# An antibody Fv against a Listeria acyl carrier protein

The surface that the antibody covered on the Listeria acyl carrier protein was largely helical, with nonpolar and acidic side chains lying close together near the target's C-terminus. Everything said here about binding, structures and outcomes alike, came from computational prediction rather than measurement.

Target sequence: MIEQFWDCIHEVLGDKWNENWDLNKTLYKNMKEIGIDSLALVTLVIKLEDKFDIEILDSNIEWLEIRSVSDLYTAILEIKAGGN

Starting Fv: VH: EVQLQESGPSLVKPSQTLSLTCSVTGDSITRNDWSWIRKFPGNKLEYMGYIGKDGDTSYHPSLKSRISITRDTSKNQYYLQLNSVTTEDTATYYCARGFLYYWGQGTSVTVSS VL: DIVLTQSPATLSVTPGDSVSLSCRASQSIEENLHWYQQKSHESPRLLIKYAFILNSGIPSRFSGSGSGTDFTLSINSVETEDFGMYFCQQHYTNTWTFGGGTKLEIK

Antibody residues are labelled heavy or light and numbered sequentially along each chain, not by an antibody scheme.

In the starting design, light Tyr50 of CDR-L2 rested on target Leu77, light Phe52 on target Ile2 and Tyr73, and light Ile53 on target Tyr73. Light Phe52 and Leu54 made backbone hydrogen bonds with target Tyr28, while light Lys49 lay against target Thr74. From CDR-H3, heavy Phe99 covered target Glu78 and Ala81, and heavy Tyr101 hydrogen-bonded to that glutamate. Heavy Lys53 reached target Asn84.

## The target's last helix and the surrounding antibody loops

The first mutant, light Tyr50Phe in CDR-L2, was predicted to strengthen binding. The ring stayed on target Leu77 and now also met Glu78. Shedding the hydroxyl may have let it settle against the helix without burying a polar group. This became the best design so far, and each later mutant was built on and compared with whichever design held that place.

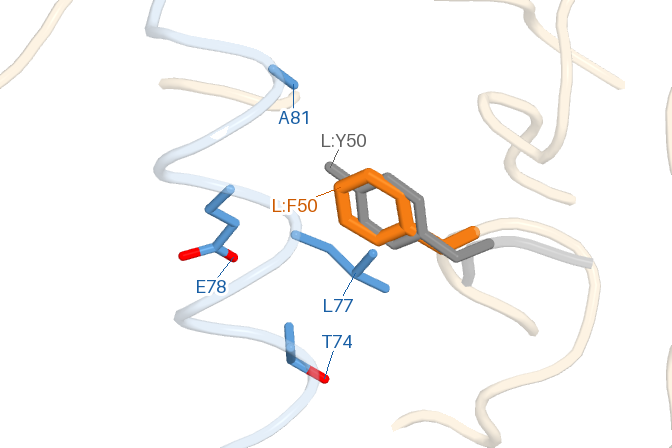
Light Tyr50Phe is shown with the old side chain gray, the new one orange, and target Thr74, Leu77, Glu78 and Ala81 blue. The close-ups each come from a single predicted structure, whose polar contacts are dashed; a bond that most other predictions lack is treated as absent in the text.

Light Thr95Leu, in CDR-L3, left predicted binding about the same. Neither side chain made lasting contact with the target. Elsewhere, heavy Phe99 gained target Gly83 and light Phe52 lost its backbone hydrogen bond to target Tyr28. The substitution was not kept.

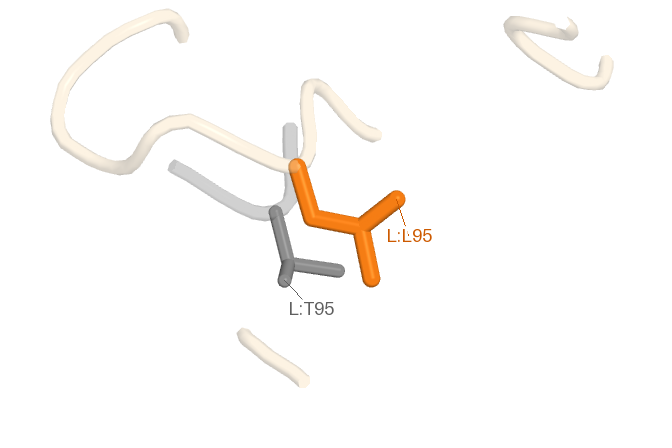
Light Thr95Leu appears with no target residue near enough to draw.

Together, heavy Asp33Glu in CDR-H1 and light Phe50Ser were predicted to weaken binding greatly. The aspartate had made no stable contact, whereas the phenylalanine had covered target Leu77 and Glu78. The mutant could not be placed reliably and was dropped. Losing the ring was a plausible cause, although neither substitution was tested alone.

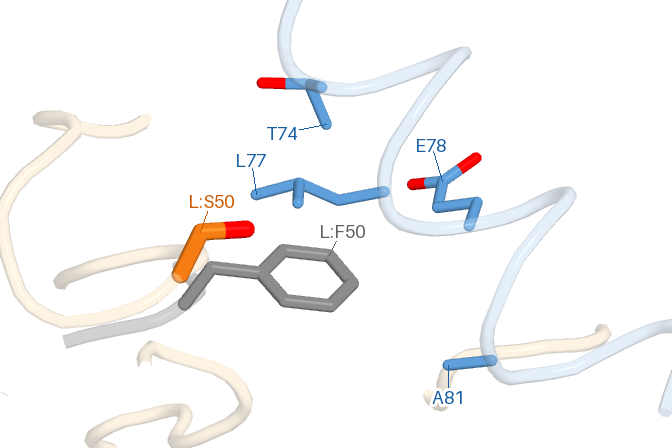
Light Phe50Ser is shown with target Thr74, Leu77, Glu78 and Ala81.

The next mutant paired heavy Tyr101Lys with light Glu31Asn in CDR-L1, and predicted binding weakened sharply. The tyrosine had lain against target Glu78 and hydrogen-bonded to it, while light Glu31 had only grazed target Tyr73. Although lysine can pair with glutamate, no trustworthy complex emerged, and the pair was discarded.

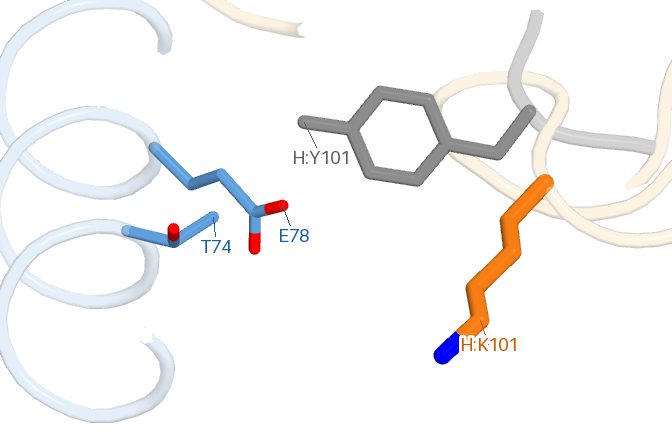
Heavy Tyr101Lys is drawn beside target Thr74 and Glu78.

Light Trp96Pro, in CDR-L3, made no appreciable difference to predicted binding. Neither residue engaged the target consistently. Heavy Phe99 picked up target Gly83, while heavy Tyr101 lost its packing against target Glu78 but kept the hydrogen bond. The tryptophan stayed.

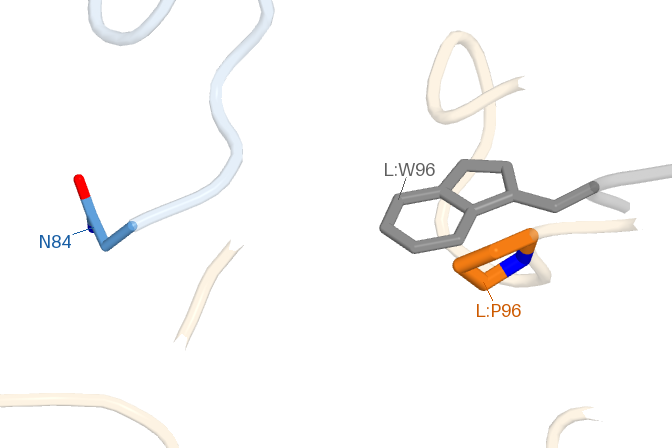
Light Trp96Pro is shown with target Asn84.

With heavy Asp33Leu and light Trp96Gln, predicted binding was essentially unchanged. Neither position held a steady contact before or after, which probably explained why such different chemistry was tolerated. Neither substitution was carried forward.

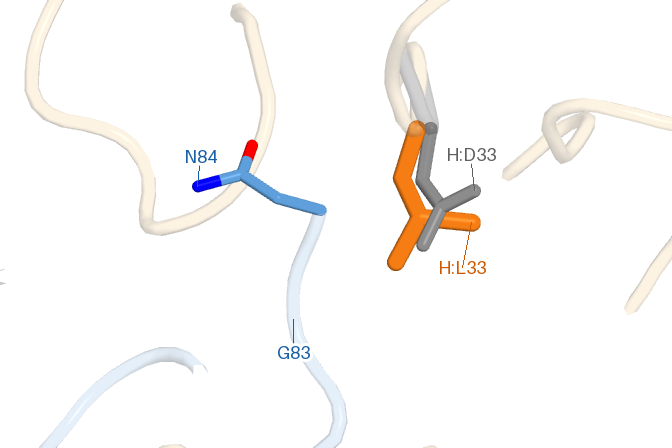
Heavy Asp33Leu is shown with target Gly83 and Asn84.

## The helical face from target Ser70 to Ala81

Light Glu31Asp, combined with the framework substitution light Lys49Arg, was predicted to weaken binding. The shorter aspartate lost the glancing contact with target Tyr73. Arginine remained on target Thr74 and added a salt bridge to Asp71. Exposed salt bridges often yield little because both charges must give up water, but the two substitutions' effects could not be separated. Both were set aside.

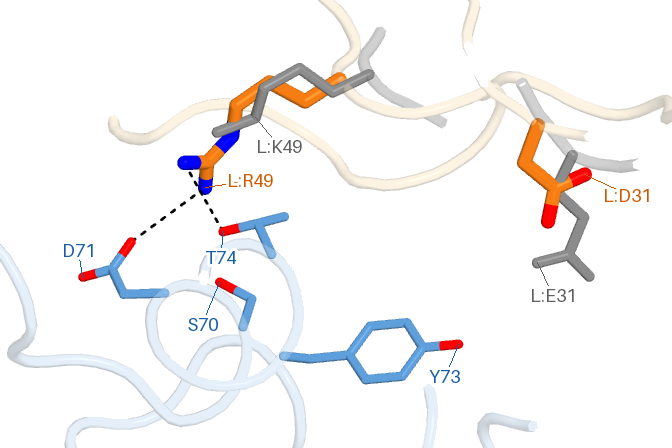
Light Lys49Arg and Glu31Asp appear with target Ser70, Asp71, Tyr73 and Thr74.

On its own, light Phe50Leu was predicted to weaken binding severely. Phenylalanine had lain across target Leu77 and Glu78, but the leucine mutant found no convincing placement. Since leucine is also hydrophobic, the site apparently needed the size or flat face of a ring. Phenylalanine was retained.

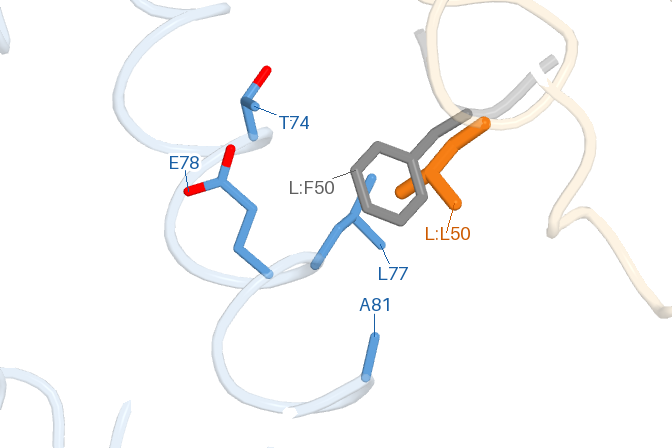
Light Phe50Leu is laid onto the earlier design's pose, beside target Thr74, Leu77, Glu78 and Ala81.

For heavy Tyr101Phe with light Trp96Gln, the prediction was weaker binding. Lacking the hydroxyl, heavy Phe101 lost the hydrogen bond to target Glu78 and scarcely touched it. Light position 96 had no stable contact either way, and glutamine there had been tolerated in an earlier pair. This pointed to the hydroxyl without proving its role. The mutant was not kept.

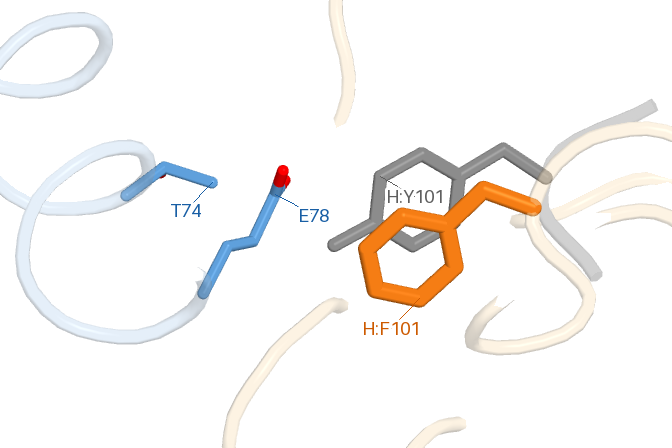
Heavy Tyr101Phe is shown with target Thr74 and Glu78.

Light Ile53Gly, in CDR-L2, greatly weakened predicted binding. Isoleucine had rested against target Tyr73, and the mutant's position on the target was uncertain. Glycine removed that nonpolar side chain and may also have loosened the loop carrying several neighbouring contacts. Isoleucine stayed.

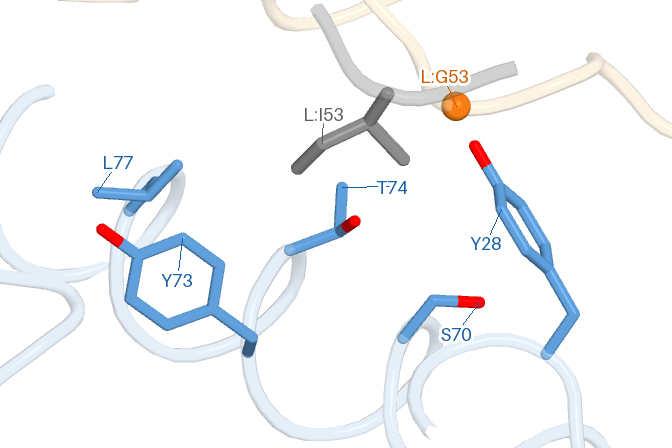
Light Ile53Gly is drawn with target Tyr28, Ser70, Tyr73, Thr74 and Leu77.

In CDR-L1, light Asn32Asp was predicted to weaken binding. A faint contact with target Ala81 disappeared, although heavy Arg31 gained a backbone hydrogen bond with target Asn60. An extra negative charge may have suited this acidic target poorly, and the substitution was dropped.

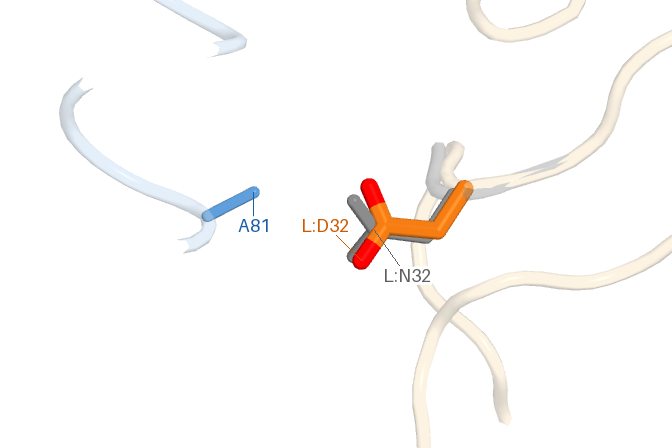
Light Asn32Asp is shown with target Ala81.

Heavy Tyr101Arg was predicted to weaken binding by a wide margin. The tyrosine's packing and hydrogen bond at target Glu78 gave way to a complex too uncertain to interpret. Alongside the lysine and phenylalanine mutants, this suggested that neither a positive charge nor a bare ring could replace a ring bearing a hydroxyl. The best design so far still carried only light Tyr50Phe.

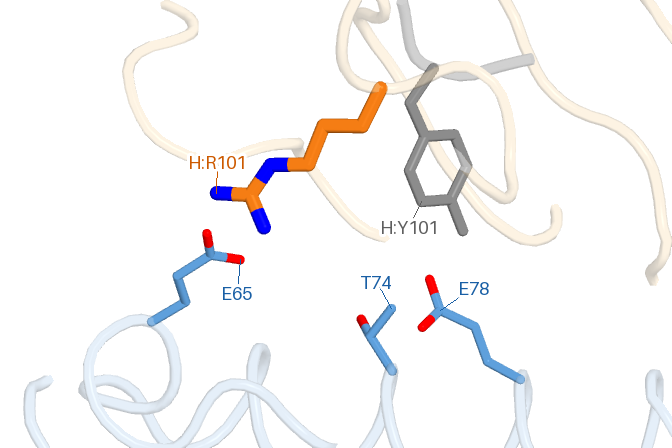
Heavy Tyr101Arg appears with target Glu65, Thr74 and Glu78.

## The end of the helix and the target's tail

Two CDR-L3 substitutions, light His91Pro and Thr93Ile, were together predicted to strengthen binding. Neither original residue had a steady contact; afterwards, proline brushed target Ala81 and isoleucine still had none. Elsewhere, heavy Tyr47 gained a hydrogen bond to target Asn84, and heavy Phe99 reached target Gly83. A reshaped loop may have accommodated the tail better, but neither substitution could be credited alone. The mutant became the best design so far.

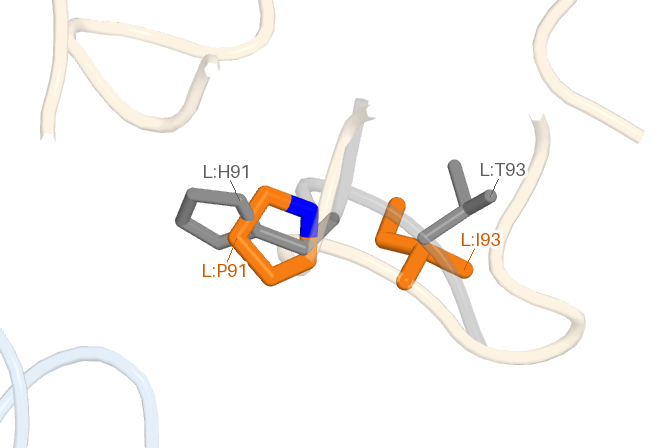
Light His91Pro and Thr93Ile appear with no target residue near enough to draw.

Heavy Tyr50Lys, in CDR-H2, strengthened predicted binding further. Tyrosine had leaned on target Asn84, whereas lysine made no lasting contact, and heavy Tyr47 and light Trp96 also lost contacts with that asparagine. The contacts did not explain the gain, though long-range attraction to the acidic target may have contributed. The substitution was carried forward.

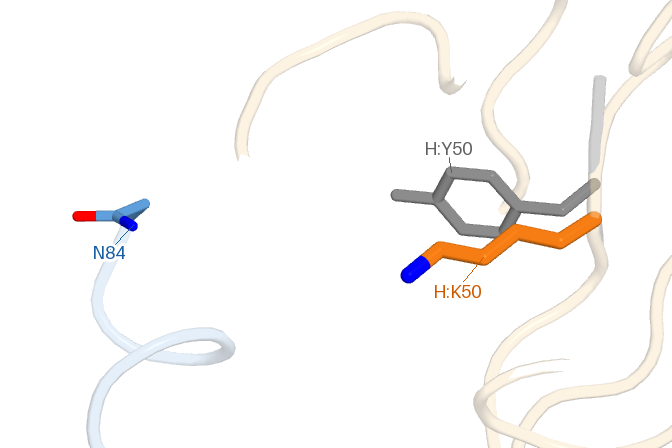
Heavy Tyr50Lys is shown with target Asn84.

Combining heavy Phe99Lys with light Phe50Trp was predicted to weaken binding drastically. Heavy Phe99 had covered target Glu78 and Ala81, but lysine merely grazed Asn84. At light position 50, the larger ring kept target Leu77 and Glu78 while trading Thr74 for Ala81. Heavy Tyr101 also lost its packing against target Glu78. The missing ring, crowding by tryptophan or both could have been responsible, and the pair was discarded.

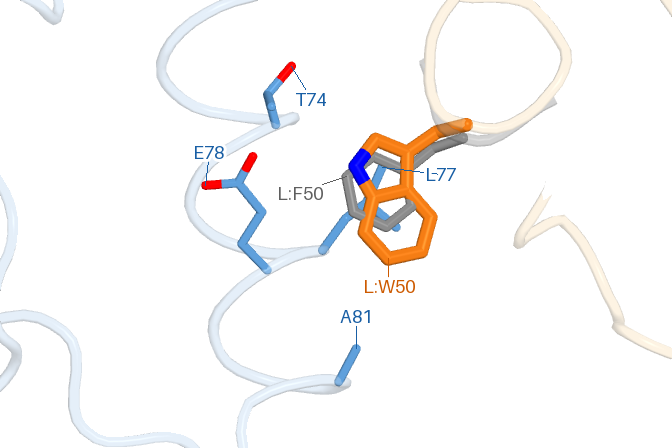
Light Phe50Trp is drawn with target Thr74, Leu77, Glu78 and Ala81.

## The whole interface

The best design overall carried light Tyr50Phe, His91Pro and Thr93Ile with heavy Tyr50Lys, and was predicted to bind far more strongly than the starting Fv.

Final Fv: VH: EVQLQESGPSLVKPSQTLSLTCSVTGDSITRNDWSWIRKFPGNKLEYMGKIGKDGDTSYHPSLKSRISITRDTSKNQYYLQLNSVTTEDTATYYCARGFLYYWGQGTSVTVSS VL: DIVLTQSPATLSVTPGDSVSLSCRASQSIEENLHWYQQKSHESPRLLIKFAFILNSGIPSRFSGSGSGTDFTLSINSVETEDFGMYFCQQPYINTWTFGGGTKLEIK

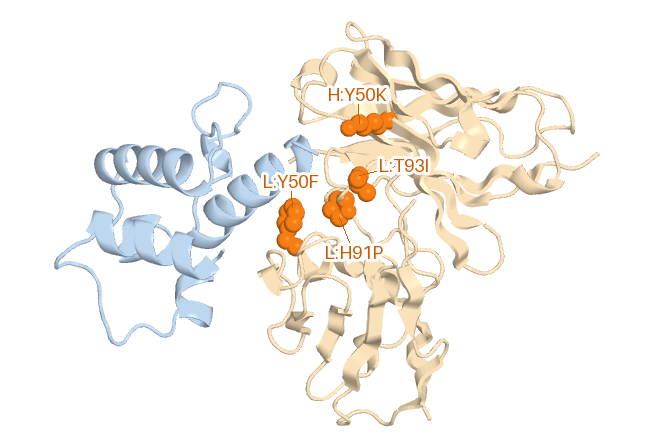
The final complex shows the target in pale blue, the antibody in pale orange and the substituted side chains as orange spheres.

The predictions favored aromatic and nonpolar side chains along the target's last helix. Phenylalanine was the preferred residue tried at light position 50, covering target Thr74, Leu77 and Glu78. Light Phe52 and Ile53 covered target Tyr73, flanked by light Leu54 on target Tyr28 and light Lys49 on target Thr74. Heavy Phe99 supplied a ring over target Glu78 and Ala81, and heavy Tyr101 offered that glutamate both a ring and a hydrogen bond donor. Outside this core, the predictions favored light Pro91 with Ile93, and heavy Lys50.

They disfavored serine or leucine at light position 50, glycine at light position 53 and aspartate at light position 32, as well as mutants that exchanged a contacting CDR-H3 ring for a positive charge or removed the hydroxyl of heavy Tyr101. For light Ser50 and heavy Lys99, Lys101 and Phe101, that evidence came only from paired substitutions.